Mutations in a minibinder against 3-oxoacyl-ACP synthase

The target is 3-oxoacyl-ACP synthase from Gammaproteobacteria.

Target sequence: MARMLAVDPPLVREAAARPEFGIRAIGNYLPSGRIDCEALARRLDVSDYTLRSKIGFDSLAQKSGDEDTSDMAVAAIRDLLDRVDVQPTEIDCLAVVTQNPDNFGIPQVSALVHGKLDWPETVAAFDISLGCSGYVYALAIVSGFLLAQNGRRGVLVTADPYSKIVDPEDRGTALIFGDAATATLIERGAPWRIGASDFGTAGSMSASLAVDGQRRFRMHGKDVARFCMRAIPRSIGRTLSKNGLSIDQIGMVVLHQGSRFIVDGIASELGATGKTPFSAVTIGNTSSSSIPLALSGLLDEADEQSTDTFVLSSFGVGMSWASTVIKRHRGDSPNDRATPLGGRL

Starting binder sequence: GLSVEVEVNLDDDDEFDIRINIDDDGQITERVFMLSTDEDDEEPPITMNPGDQVATTKGNKLKIVSDSFELKIKLKKDDDGEIEADIDLKEKN

Every structure and binding outcome here is a computed prediction, and none has been measured experimentally.

1. As far as predicted binding goes, E30K is about neutral. In the binder's third strand, the backbone of E30 hydrogen-bonds to target S268, whereas K30 only grazes target S268 and T273. Reversing the charge costs little, which suggests that an acid is not essential here. The starting design remains the parent sequence, on which the next mutant is built.

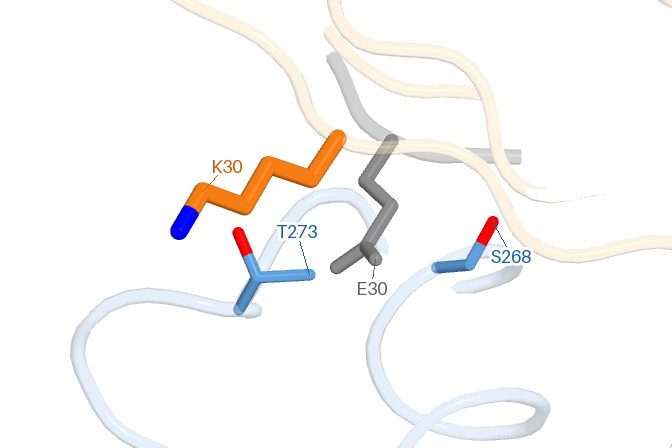
E30K near target S268 and T273, with the old side chain in gray, the new one in orange and target residues in blue. Dashes in these pictures mark polar contacts in a single prediction; the discussion ignores those that don't recur across predictions.

2. If you make D17H, predicted binding goes up. D17, in the second strand, hydrogen-bonds to target Y49, lies against Y49, K54 and F261, and forms a salt bridge with K54. Histidine keeps all but the salt bridge. Binder D13 now pairs with target K54, while D11 and D13 lose their contacts with target K222. The ring may suit the two aromatic neighbors better than a carboxylate does. D17H joins the parent sequence.

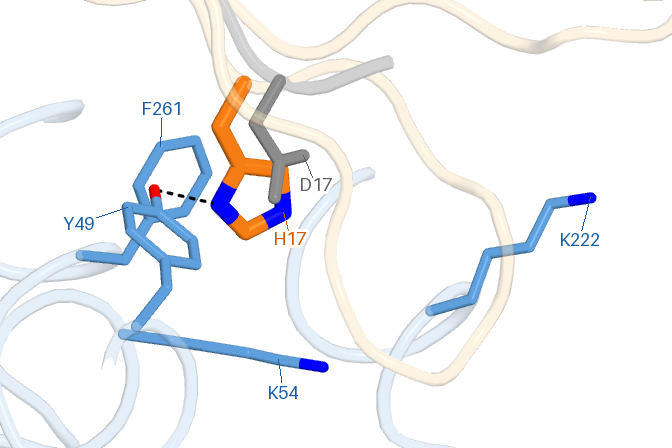
D17H with target Y49, K54, K222 and F261.

3. R31K seems to leave predicted affinity intact. R31, in the third strand, makes a hydrogen bond to target S268 and a salt bridge with E269, while the shorter lysine just brushes S268. Binder D12 gains contact with target T50. The arginine's bonds appear dispensable, but the mutation is not kept.

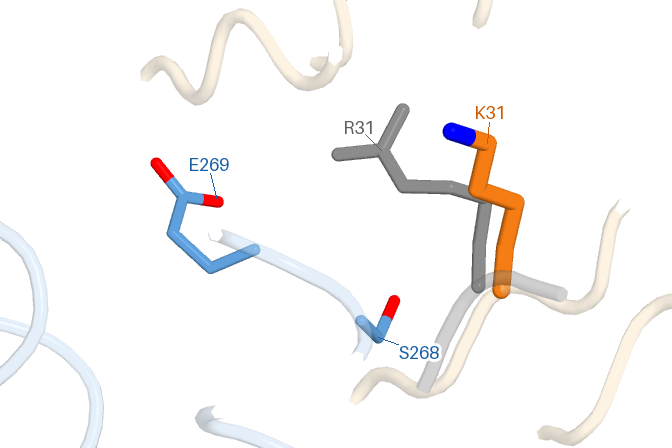
R31K beside target S268 and E269.

4. Given N9M and E30R, the mutant is expected to fall short of the parent sequence in binding. In the first strand, M9 rests on target Y49 as the asparagine does, and R30 settles against target T273. Binder R19 and M48 gain contacts with target S53 and P233, respectively, while R31 loses its salt bridge to target E269. Neither mutation can be blamed alone, and both are dropped.

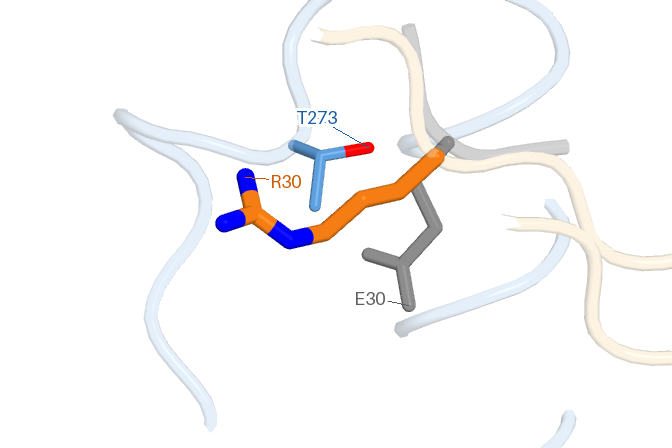
E30R beside target T273.

5. For predicted binding, D12M with D13F is severely detrimental. In the parent sequence, this binder loop hydrogen-bonds to target S47 and T50 through D12 and pairs with target K54 through D13. The mutant has no reliable placement on the target. Hydrophobic side chains cannot replace those polar bonds, a likely reason for the loss, and both aspartates stay.

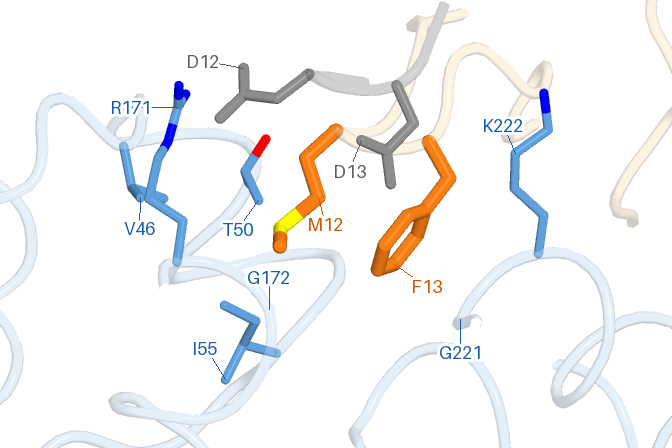
D12M and D13F among target residues including V46, T50, R171 and K222.

6. If you make E43D and P50E, predicted binding goes down. Binder loop residue E43 skims target R226 and R230, and the shorter aspartate skims only R226. In the fourth strand, E50 lies against target G271 just as proline does. An added negative charge near target E269 may be unfavorable, but the two effects cannot be separated. Neither mutation is kept.

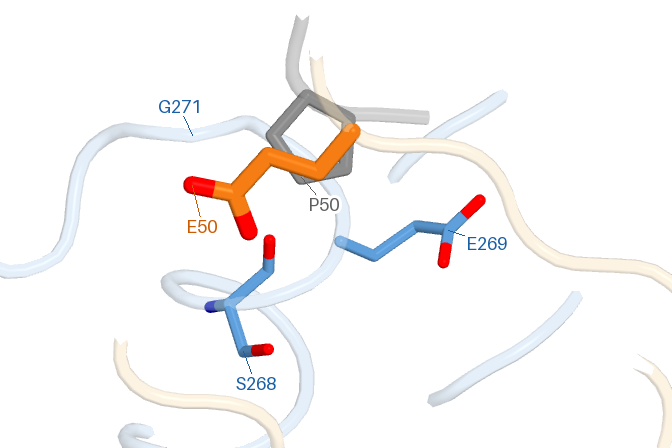
P50E near target S268, E269 and G271.

7. D11N seems to diminish predicted affinity sharply. D11, in the first strand, sits against target Y49 and forms a salt bridge with K54. With asparagine, no convincing complex emerges. The amide is nearly the same size but uncharged, which points to the negative charge as the important feature. D11 stays.

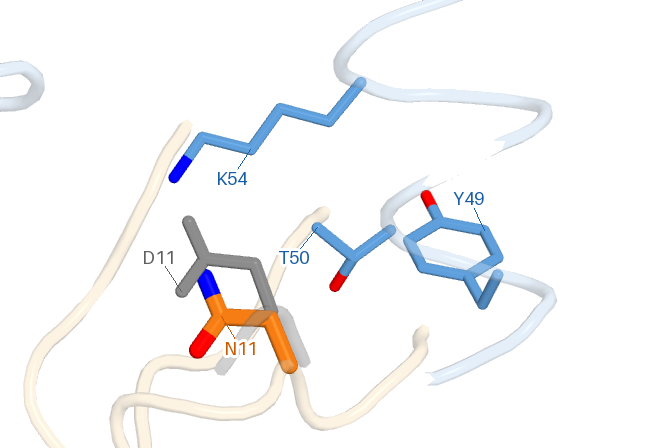
D11N with target Y49, T50 and K54.

8. Given M34L and P50I, the mutant is expected to bind far less well than the parent sequence. M34, in the third strand, nestles against target A225, R226 and F261, and P50 meets target G271. The mutant cannot be placed with confidence. Branched leucine may fit poorly where flexible methionine lies, although P50I could also contribute. Both are discarded.

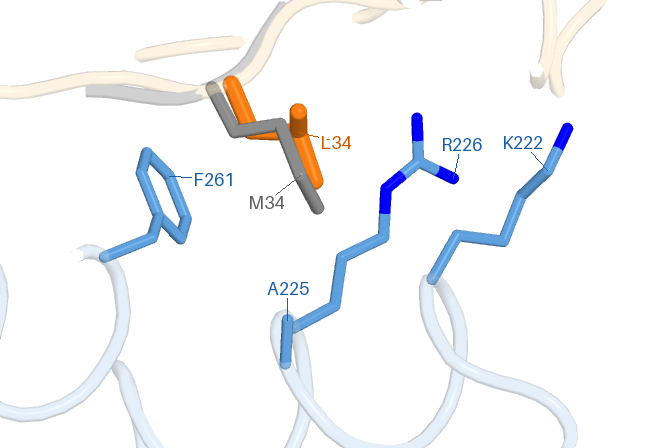
M34L with target K222, A225, R226 and F261.

9. In terms of predicted binding, E30T is detrimental. In the current parent sequence, E30 makes only glancing contact with target S268 and T273, whereas the backbone of T30 hydrogen-bonds to S268. These contacts do not explain the decline. E30 is retained.

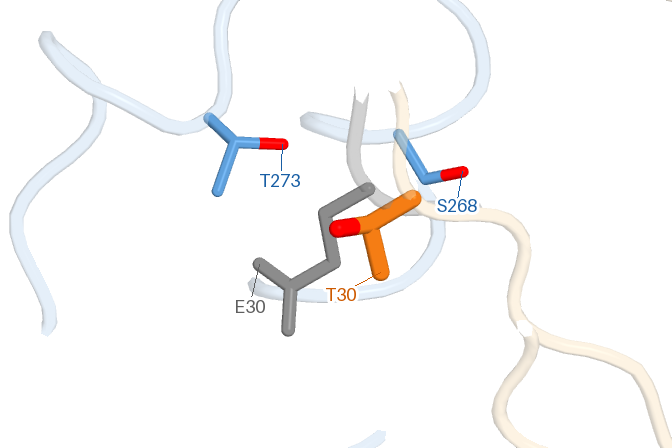
E30T near target S268 and T273.

10. If you make T47W, predicted binding drops steeply. T47, in the fourth strand, has no persistent contact with the target, and the mutant has no dependable bound arrangement. No lost contact accounts for this, though the bulky indole might disturb the strand or its approach to the target. T47 stays.

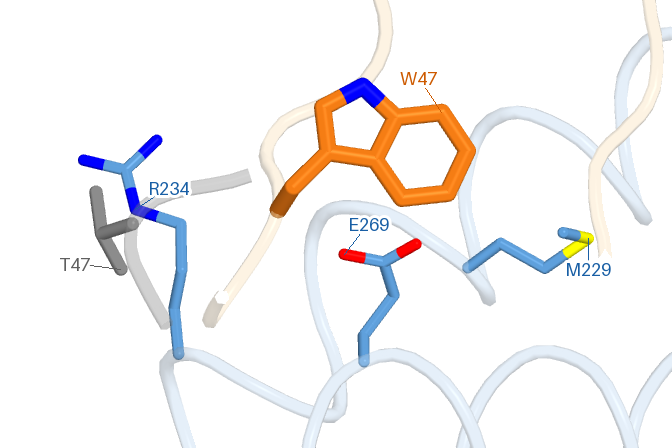
T47W, overlaid on the parent sequence's pose, with target M229, R234 and E269.

11. P50V seems to enhance predicted affinity. The residue's contact shifts from target G271 to E269, and binder D12 gains packing against target T50. Replacing proline may let the fourth strand sit more favorably. The result also hints that M34L is the costly partner in mutant 8, though isoleucine at position 50 is untested alone. P50V joins the parent sequence.

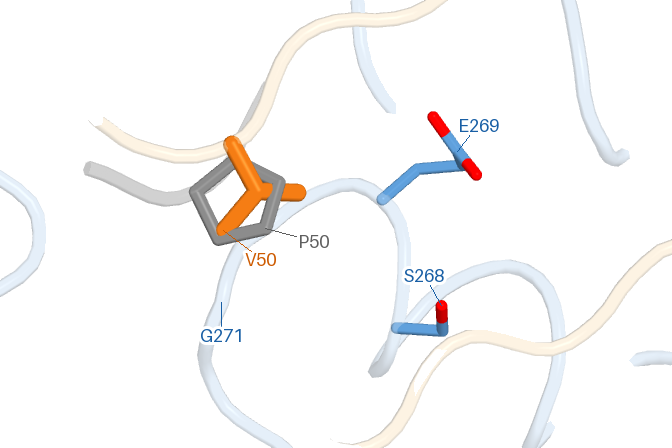
P50V with target S268, E269 and G271.

12. Given V32I, the mutant is expected to surpass the parent sequence in binding. Both versions of this third-strand residue lie against target F261, D264, G265 and S268 and make a backbone hydrogen bond to S268. Binder M34 loses contact with target R226. Glycine leaves room on the target's helix, and isoleucine's extra carbon plausibly fills it better. V32I is carried forward.

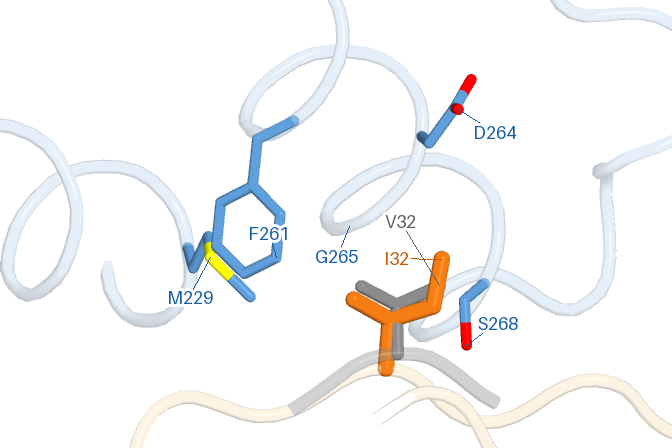
V32I with target M229, F261, D264, G265 and S268.

13. As far as predicted binding goes, V50Q is roughly neutral. Valine's packing against target E269 gives way to a hydrogen bond from glutamine to the backbone of target S268. One contact may offset the other, so the position does not appear to require a hydrophobic side chain. The parent sequence keeps V50.

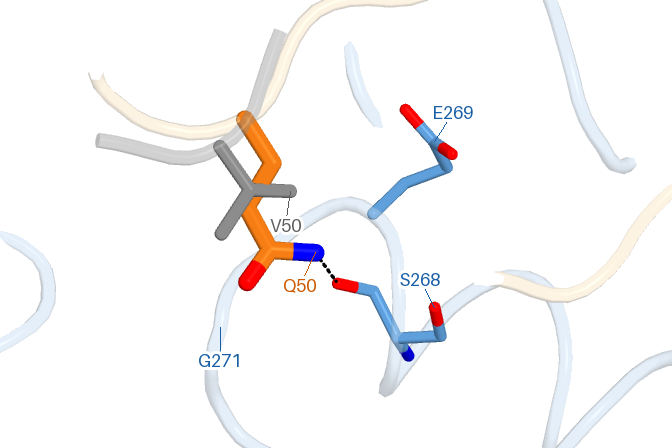
V50Q near target S268, E269 and G271.

14. If you make I46V and M48S, predicted binding rises. Both lie in the fourth strand. I46 rests on target R226, whereas V46 only brushes R230, and serine replaces methionine's packing against target E269 with a hydrogen bond. Binder M34 regains target R226, and binder R31 loses its salt bridge to E269. A hydroxyl may suit that carboxylate better, but the gain belongs to the pair. Both enter the parent sequence.

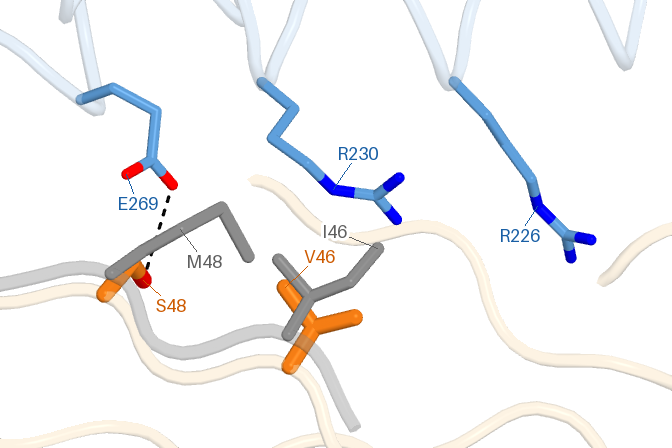
I46V and M48S with target R226, R230 and E269.

15. N9L with H17I seems to diminish predicted affinity greatly. Binder N9 leans on target Y49, while H17 hydrogen-bonds to that tyrosine and contacts it along with target K54 and F261. The mutant yields no trustworthy pose. Isoleucine cannot supply histidine's hydrogen bond, a plausible cause, but N9L may share the blame. Neither is kept.

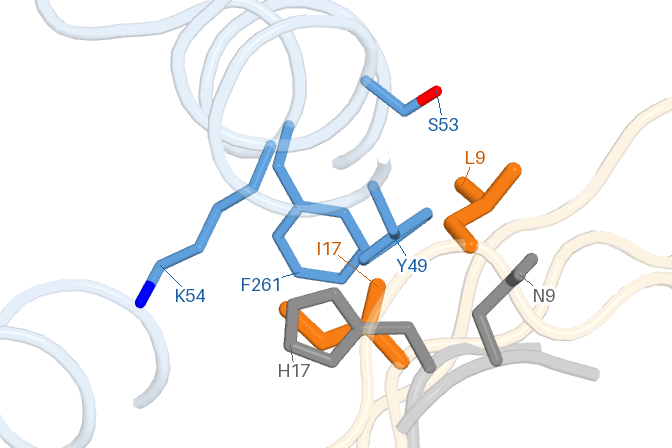
N9L and H17I, overlaid on the parent sequence's pose, with target Y49, S53, K54 and F261.

16. Given E91D, the mutant is expected to roughly equal the parent sequence in binding. Neither acid at this eighth-strand position keeps a contact with the target, so shortening the side chain probably changes little. E91 stays.

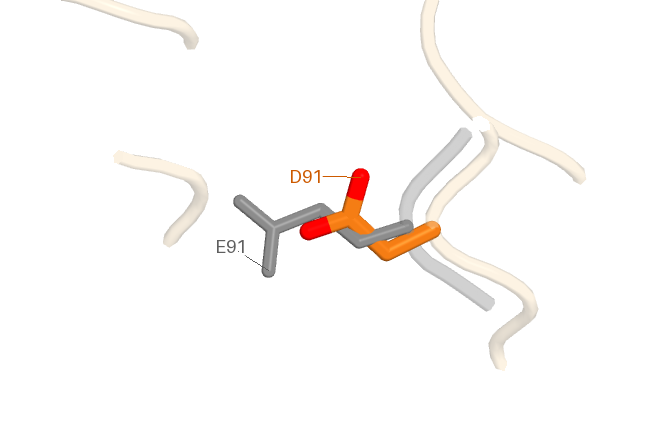
E91D, with no target residue close enough to draw.

17. For predicted binding, Q27K is essentially neutral. This third-strand position makes no lasting target contact as glutamine or lysine, and the new charge is presumably too distant to matter. The mutation is not adopted.

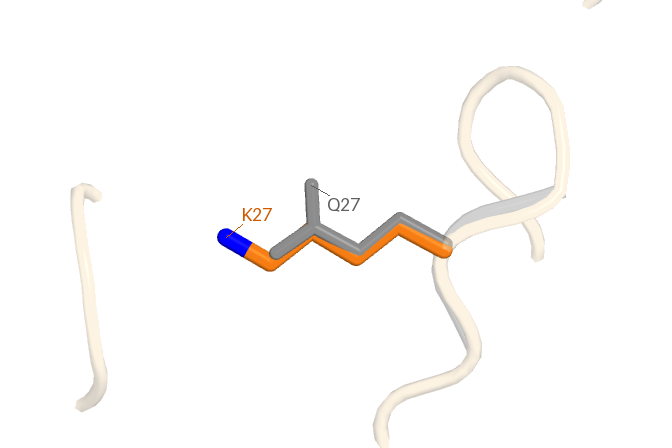
Q27K, with no target residue near enough to show.

The best design is mutant 14, which carries D17H, V32I, I46V, M48S and P50V. It is predicted to bind far better than the starting design, and its interface is modelled with confidence.

Final binder sequence: GLSVEVEVNLDDDDEFHIRINIDDDGQITERIFMLSTDEDDEEPPVTSNVGDQVATTKGNKLKIVSDSFELKIKLKKDDDGEIEADIDLKEKN

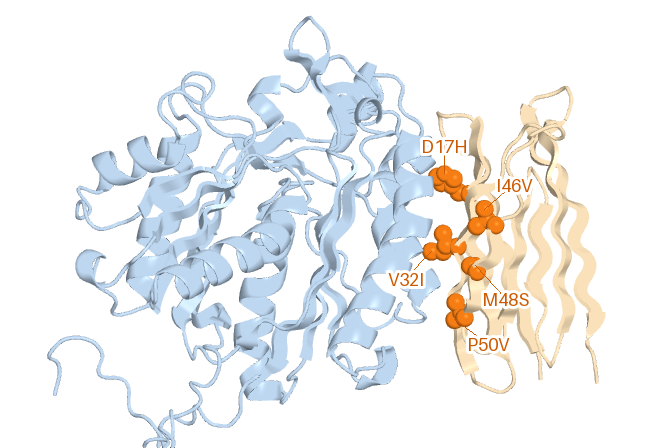
The whole final complex, with the target in pale blue, the binder in pale orange and side chains that differ from the start as orange spheres.

The predictions favor an acidic cluster facing the target's S47 to K54 stretch. Binder D11 and D13 pair with target K54, while binder D12 hydrogen-bonds to target S47 and T50 and pairs with R171. Nearby, binder N9 rests on target Y49, and position 17 does better with histidine, which both packs and hydrogen-bonds, than with aspartate. Binder E15 forms salt bridges with target K222 and R226, and binder R19 with target D264, though neither position is varied.

They also favor hydrophobic side chains around target F261, with isoleucine over valine at binder position 32 and methionine retained at 34. Along the fourth strand, they prefer the smaller pair V46 and S48, with serine bonding to target E269, and valine or glutamine in place of proline at 50.

The changes to avoid, by the same predictions, are neutralizing binder D11, making D12 and D13 hydrophobic together, pairing N9L with H17I or M34L with P50I, and putting tryptophan at 47. E30T, N9M with E30R, and E43D with P50E carry smaller predicted costs, while the mutations tried at binder positions 27, 31 and 91 make little difference.